# Nanobody design against a bacterial GIY-YIG nuclease family protein

The target is a bacterial GIY-YIG nuclease family protein: MRTCYVYILSSQTRTLYVGVTSDLSRRMAEHRAKIGSRFAAKYNVTRLVHVESFDSISEAIIREKQIKGWRRSKKLALIRMHNPRWRDLADEP

The starting nanobody, numbered sequentially along its chain: QVQLQESGGGTVQPGGSLKLSCSAAPERTSRIRAMGWFRQAPGQEREFVAGINVLVGKTYYADSVKGRFTISRDNAMNAVYLQMNSVKAEDTAVYYCAAKGSPLRLRIPEEYDYWGQGTQVTVSS

Co-folded model of the target and the binder:
Amino acid sequence: MRTCYVYILSSQTRTLYVGVTSDLSRRMAEHRAKIGSRFAAKYNVTRLVHVESFDSISEAIIREKQIKGWRRSKKLALIRMHNPRWRDLADEP
Amino acid sequence: QVQLQESGGGTVQPGGSLKLSCSAAPERTSRIRAMGWFRQAPGQEREFVAGINVLVGKTYYADSVKGRFTISRDNAMNAVYLQMNSVKAEDTAVYYCAAKGSPLRLRIPEEYDYWGQGTQVTVSS
Repeated sequence: MRTCYVYILSSQTRTLYVGVTSDLSRRMAEHRAKIGSRFAAKYNVTRLVHVESFDSISEAIIREKQIKGWRRSKKLALIRMHNPRWRDLADEP
Repeated sequence: QVQLQESGGGTVQPGGSLKLSCSAAPERTSRIRAMGWFRQAPGQEREFVAGINVLVGKTYYADSVKGRFTISRDNAMNAVYLQMNSVKAEDTAVYYCAAKGSPLRLRIPEEYDYWGQGTQVTVSS
């Protein structure tokens, strides 16, 4: 079984994108190459600001849909809880 | 509750190569977000050697090992490796595998939650 991830990307102006994947490394490479999401490419939404891990893709999909349905303010509050400095979780030494 | 086990240490001649392995148990530990290698020579503090962001596979190296050492990971086995090439006498140390729940600040030993017991690497003629 492979770990599944629900993640949130942010642009510089904090435009948010919520996604789910079983291969976060590949998915991040696609976002940075502006492949696989016209929205993320159009708004340069590439900073990984939030990640949740799941043992099951079914659980991850349920969570992703839940977060997608939230108001922007609730998404921002979730991110601020564990990443108040808006650090890129994919690119920090 | 994560247990790390290093292997592959030993004696190697200067200029030679050695590959260290580290496995995590339980194999599927979704809470690990970074893994790294540290080393400690007698009378010295533990120093960062190499690290990997488990989420995206990005790797980091101490300046002293860049170009000579390579960290890699086996996603299926939740294992990490350190390929040591062109070794020098100064690489002699006990090498430790470490893991943490945050993908940030991989170079700071105090931020790692789990540690192996260490494996000795000795570079001698």

All structures and binding effects described here are computed, not measured.

Round 1. N53H, L104I and L106K together give a large predicted loss. In the starting binder, Asn53 of CDR2 hydrogen-bonds to the backbone of target Leu89. In CDR3, Leu104 lies against the target's Arg87, Leu89 and Glu92, while Leu106 only grazes the end of that chain. The variant cannot be placed reliably, but disturbing two grips on the same terminal loop is a plausible cause.

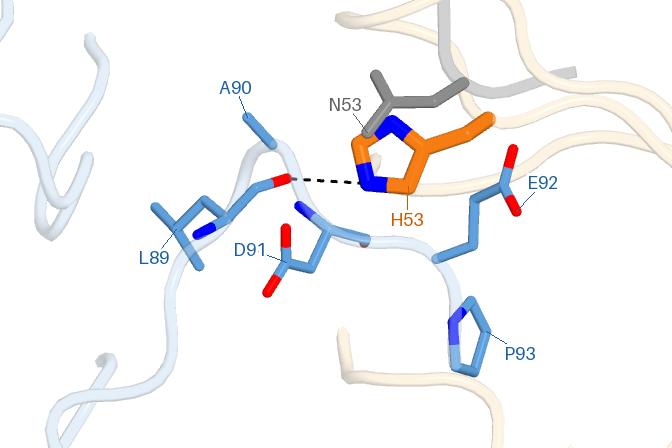
N53H beside target residues Leu89 to Pro93, with the old side chain gray, the new one orange and the target blue. In every panel, a dashed line is a polar contact in that particular model; the text counts only contacts that most of the models share.

Round 2. Y60D with P103Y is computed to be strongly unfavorable, with no dependable binding geometry. The binder's Tyr60, in CDR2, rests on target Glu92 and Pro93, and its Pro103, in CDR3, on Leu89. Aspartate would trade a broad ring for a negative charge near a glutamate, while tyrosine at 103 adds bulk and removes proline's backbone restraint.

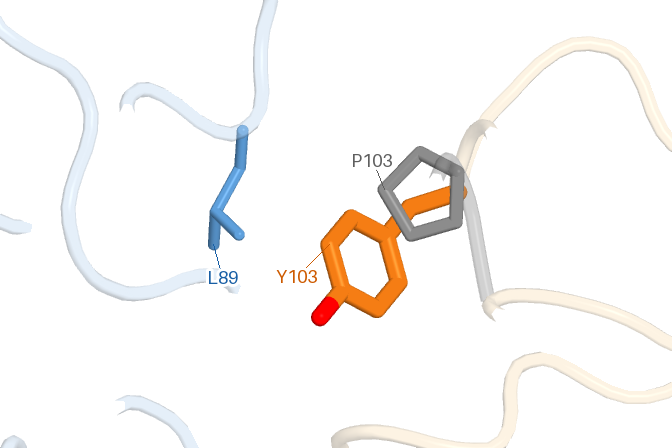
P103Y and target Leu89.

Round 3. L55V, G57T and Y60V make a much poorer predicted binder, whose placement is uncertain. Binder Leu55 in CDR2 covers a hydrophobic patch formed by target Tyr5 and Val51, on strands, and Leu24, on a helix. Valine may be too short there, as it may be in place of Tyr60. Gly57 has no lasting contact, though threonine could restrict its loop.

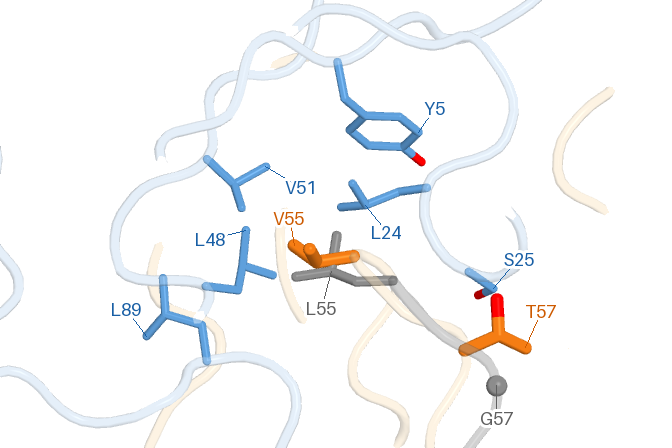
L55V and G57T with target Tyr5, Leu24, Ser25, Leu48, Val51 and Leu89.

Round 4. V56T with L104N is heavily disfavored by the calculation. The binder's Val56, in CDR2, sits against target Ser25, Met28 and Ala90, and its backbone hydrogen-bonds to Ser25. No trustworthy complex emerges. Both changes put polar groups where hydrocarbon met the target, and those may be costly to bury.

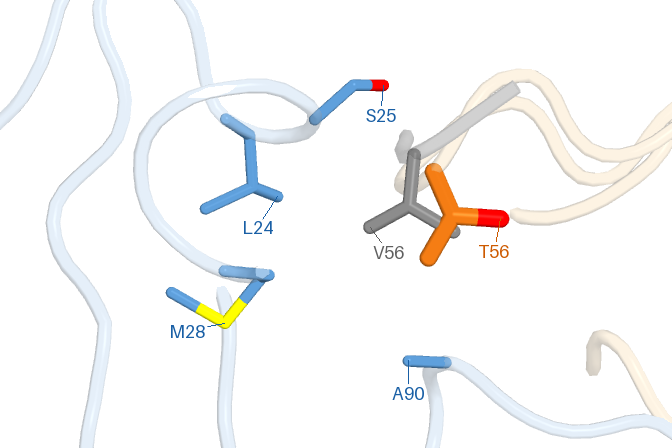
V56T among target Leu24, Ser25, Met28 and Ala90.

Round 5. S30A with R33S underperforms badly in silico and cannot be positioned with confidence. Both CDR1 residues originally hydrogen-bond to Ser53 on a target strand, Ser30 through its backbone. Alanine could keep a backbone bond, so shortening the binder's Arg33 is the likelier problem, though the pair does not separate them.

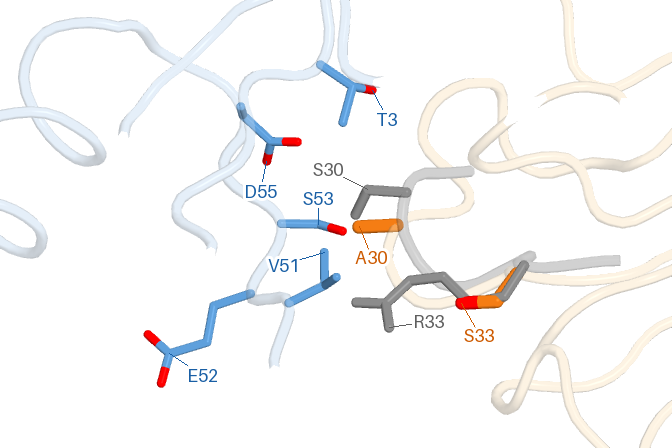
S30A and R33S near target Thr3, Val51, Glu52, Ser53 and Asp55.

Round 6. S30Y, G101T and L106I yield a predicted gain and become the working design. Where the binder's Ser30 offered a backbone hydrogen bond, Tyr30 lays its ring against target Thr3 and Ser53. In CDR3, position 101 stays off the target, and Ile106 merely brushes Glu92. The added aromatic surface is the most evident explanation, although it is not tested alone.

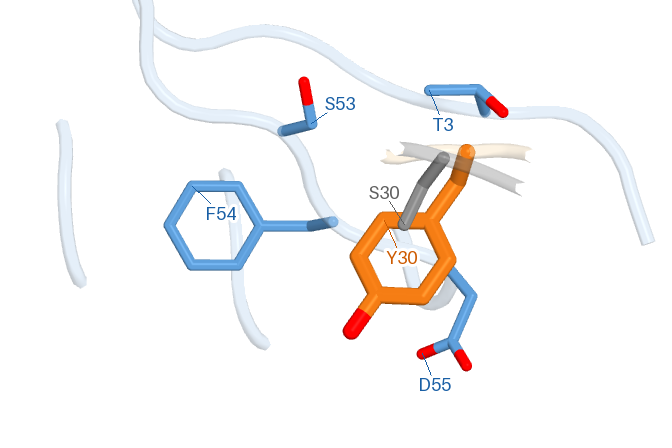
S30Y with target Thr3, Ser53, Phe54 and Asp55.

Round 7. R33H, R105G and E111K outperform the working design in silico, and all are carried forward. Binder His33 keeps the hydrogen bond to target Ser53 and adds packing against Val51. In CDR3, glycine removes the positive charge that Arg105 held near target Arg87, and the backbone now bonds to Pro93 instead of Glu92. Position 111 makes no persistent contact. Elsewhere, binder Tyr30 gains Phe54, while Val56 gives up its packing on Ser25 and Met28. A closer CDR1 fit and less repulsion could both contribute.

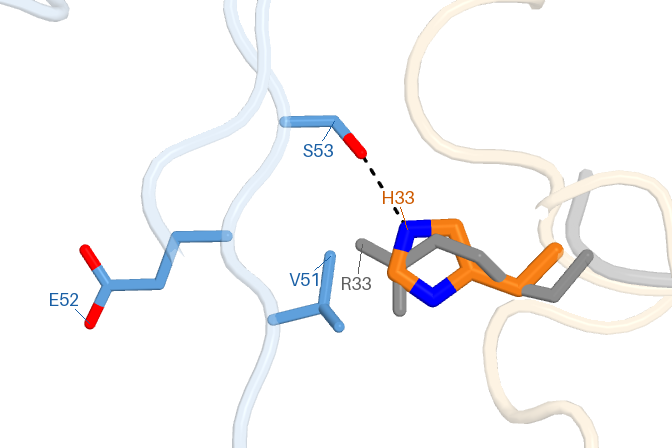
R33H beside target Val51, Glu52 and Ser53.

Round 8. H33L with N53F is a far poorer predicted binder, with no credible docked structure. Neither new side chain can form a hydrogen bond, whereas the binder's His33 bonds to target Ser53 and its Asn53 to the Leu89 backbone. Extra hydrophobic surface apparently does not compensate.

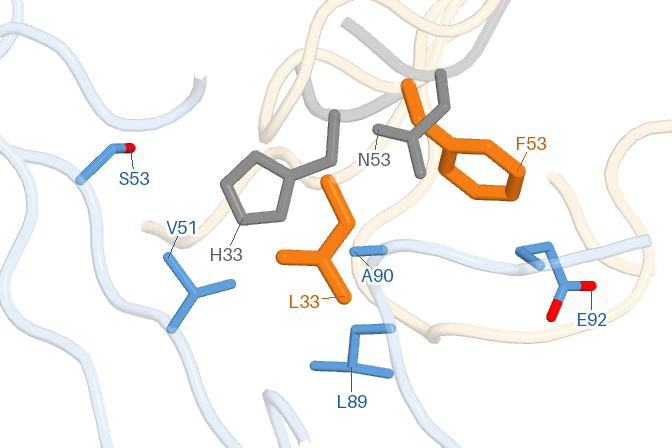
N53F and H33L with target Val51, Ser53, Leu89, Ala90 and Glu92.

Round 9. Y30N, H33F and Y60I bring a steep predicted loss and leave the binding mode unresolved. In the working design, Tyr30 spreads across target Thr3, Ser53, Phe54 and Asp55, and Tyr60 supplements its packing with a hydrogen bond to the Glu92 backbone. Removing both rings probably sacrifices much of that, and phenylalanine at 33 lacks histidine's hydrogen-bonding nitrogens.

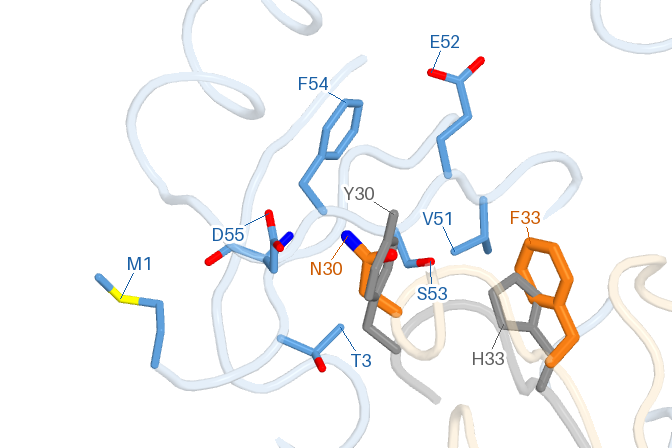
Y30N and H33F near target Met1, Thr3 and Val51 to Asp55.

Round 10. The calculation strongly disfavors N53R, Y60V and G105T, and settles on no reliable complex. All three binder positions hydrogen-bond to the backbone of the target's tail, at Leu89, Glu92 and Pro93 respectively. Arginine may be too long to replace asparagine, valine has no hydroxyl, and threonine may resist a conformation open to glycine.

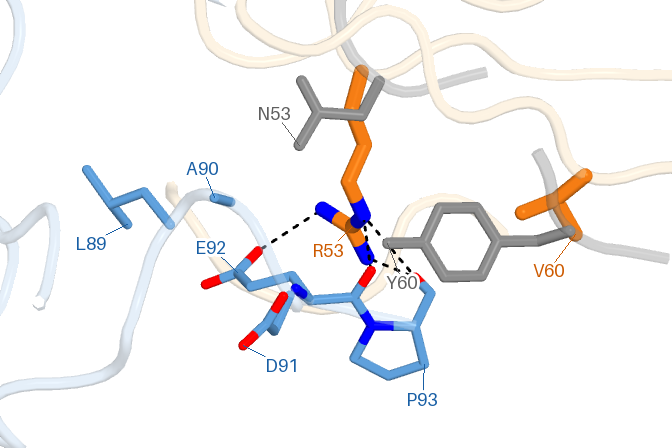
N53R and Y60V along target residues Leu89 to Pro93.

Round 11. Y30F, Y60V and P103A are computed to be unfavorable, though less severely. Binder Phe30 reproduces the contacts of Tyr30, suggesting that the ring matters more than the hydroxyl. Val60 still touches target Glu92 but loses the hydrogen bond and Pro93. Ala103 hardly reaches Leu89, and binder Leu104 slips off Glu92. The cost therefore seems to lie in a looser hold on the target's tail.

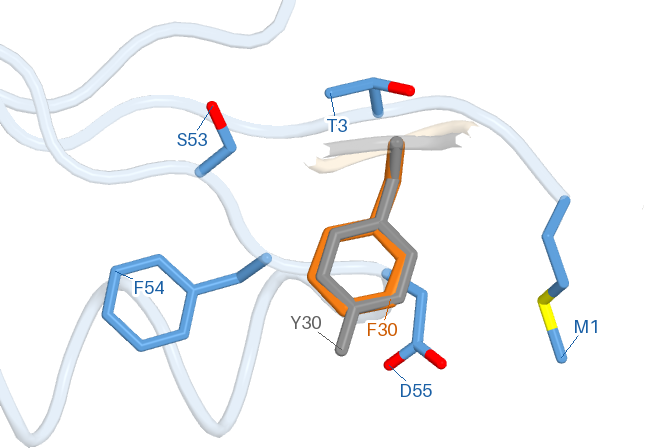
Y30F with target Met1, Thr3, Ser53, Phe54 and Asp55.

Round 12. M35E with T101G is favored by the calculation, and the pair enters the working design. Neither binder position, 35 in CDR1 or 101 in CDR3, touches the target consistently before or after, so contacts do not explain the result. The return to Gly101 does show that the threonine from round 6 is dispensable in this setting.

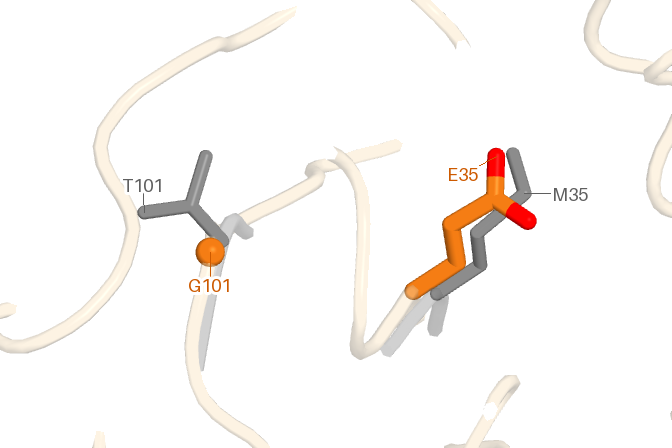
M35E and T101G, with no target residue near enough to draw.

Round 13. N53S, V56Y and G105E underperform by a wide margin in silico, without a convincing placement. Serine may fall short of the target Leu89 backbone that binder Asn53 reaches. Tyrosine is much bulkier than Val56, which now rests on target Ala90. Gly105 by now only skims target Glu92, and glutamate would bring a like charge toward it.

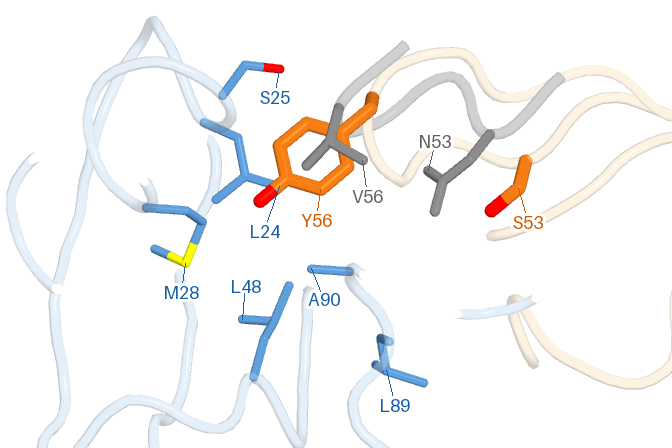
V56Y and N53S with target Leu24, Ser25, Met28, Leu48, Leu89 and Ala90.

Round 14. R31L, N53G and V56L produce a large predicted loss, and the complex is poorly defined. The binder's Arg31, in CDR1, has only a glancing contact with target Ser53, so the CDR2 changes are more suspect. Glycine removes the amide that bonds to the target's Leu89 backbone, and leucine may fit Ala90 less well than valine does.

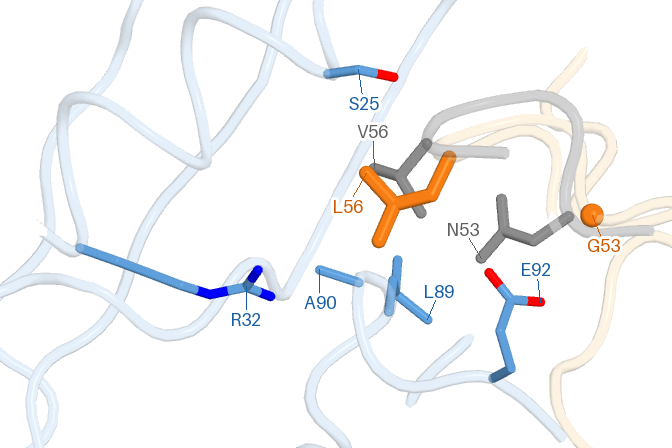
V56L and N53G near target Ser25, Arg32, Leu89, Ala90 and Glu92.

Round 15. V56L, Y60Q and L104M make a much weaker predicted binder, with no secure orientation on the target. Glutamine can hydrogen-bond but lacks the flat face that binder Tyr60 presents to target Glu92 and Pro93. The changes at 56 and 104 preserve hydrophobicity, so if they contribute, shape is the likely reason.

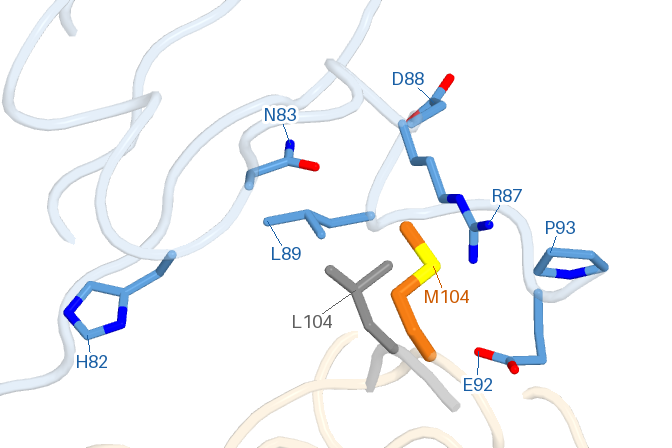
L104M with target His82, Asn83, Arg87, Asp88, Leu89, Glu92 and Pro93.

Round 16. R31G, H33P and Y60I are computed to be highly unfavorable and give no reliable structure. Proline cannot supply the side-chain hydrogen bonding of binder His33, and together with Gly31 it could reshape CDR1. Isoleucine again takes away the ring and hydroxyl that Tyr60 offers the target's tail.

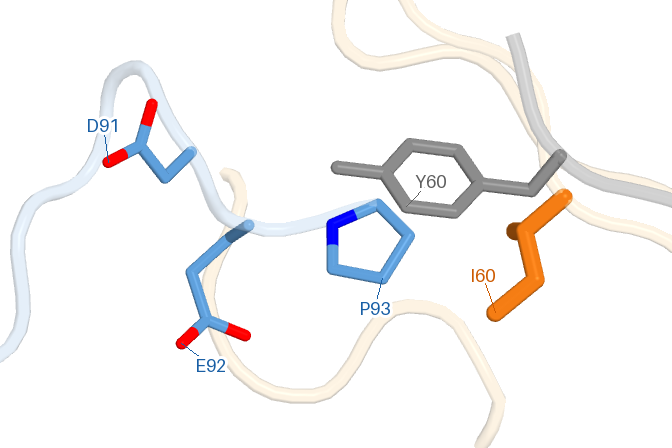
Y60I beside target Asp91, Glu92 and Pro93.

Round 17. H33M with P103K is a major predicted loss, and the binder shifts on the target. Its Met33 packs against target Leu89 instead of Val51 and Ser53, while Lys103 loses the hold that proline had on Leu89. Binder Tyr30 gives up Thr3, Phe54 and its backbone bond to Ser53. New contacts, from binder Ala34 to Pro93 and from Asn53 to Asp91 and Pro93, evidently do not make up for this.

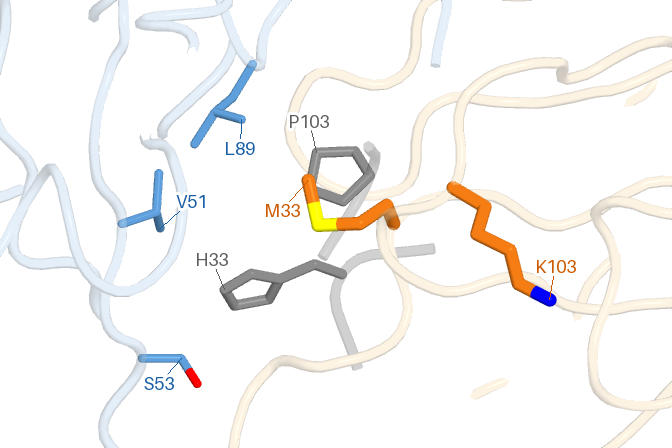
H33M and P103K with target Val51, Ser53 and Leu89.

Round 18. Y30A with Y60P is strongly disfavored by the calculation. Binder Ala30 retains the backbone hydrogen bond to target Ser53 but none of the ring's packing, and Pro60 has no stable contact. Binder Lys58 gains a bond to the target's Ala90 backbone, which seems a poor return for two aromatic surfaces.

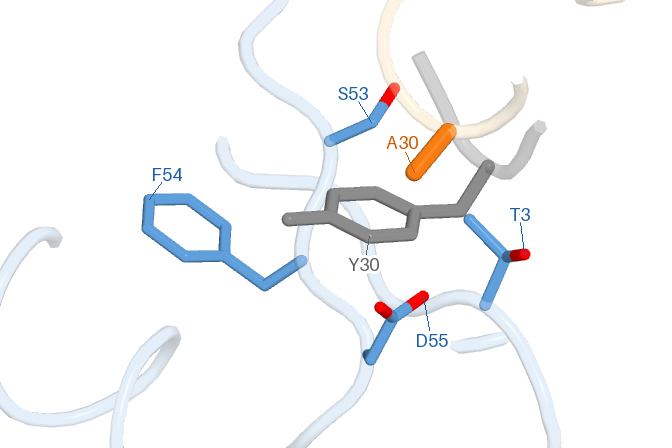
Y30A with target Thr3, Ser53, Phe54 and Asp55.

The best design is the one from round 12, carrying S30Y, R33H, M35E, R105G, L106I and E111K. It is a far better predicted binder than the start, and its interface is modelled with confidence: QVQLQESGGGTVQPGGSLKLSCSAAPERTYRIHAEGWFRQAPGQEREFVAGINVLVGKTYYADSVKGRFTISRDNAMNAVYLQMNSVKAEDTAVYYCAAKGSPLGIRIPEKYDYWGQGTQVTVSS

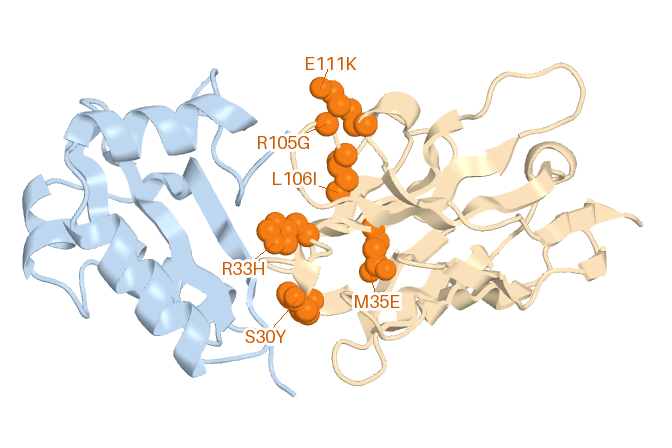
The final complex, with the target pale blue, the binder pale orange and side chains that differ from the start as orange spheres.

The predictions favor a binder that holds both the target's strand around Ser53 and its tail from Arg87 to Pro93. On the strand side, they favor an aromatic ring at binder position 30, lying over Thr3 and Ser53 to Asp55, and histidine at 33, which combines packing on Val51 with a hydrogen bond to Ser53. Binder Leu55 supplies the hydrophobic cover for target Tyr5, Leu24 and Val51.

Along the tail, the favored binder keeps Asn53 for the Leu89 backbone, a compact Val56 against Ala90, and Lys58 for a salt bridge with Asp91 and a bond to the Glu92 backbone. Its Tyr60 provides both packing and hydrogen bonding at the chain end, while Pro103 and Leu104 give nonpolar contact around Leu89. Glycine at 105 avoids placing a positive charge beside target Arg87.

The calculations argue against losing the ring at binder position 30 or 60, making 33 nonpolar, or replacing Asn53. Even conservative changes at 55, 56 and 104 appear only in designs with poorer predicted binding. Because every round combines changes, these preferences are inferences from recurring patterns, best supported at 33, 53 and 60.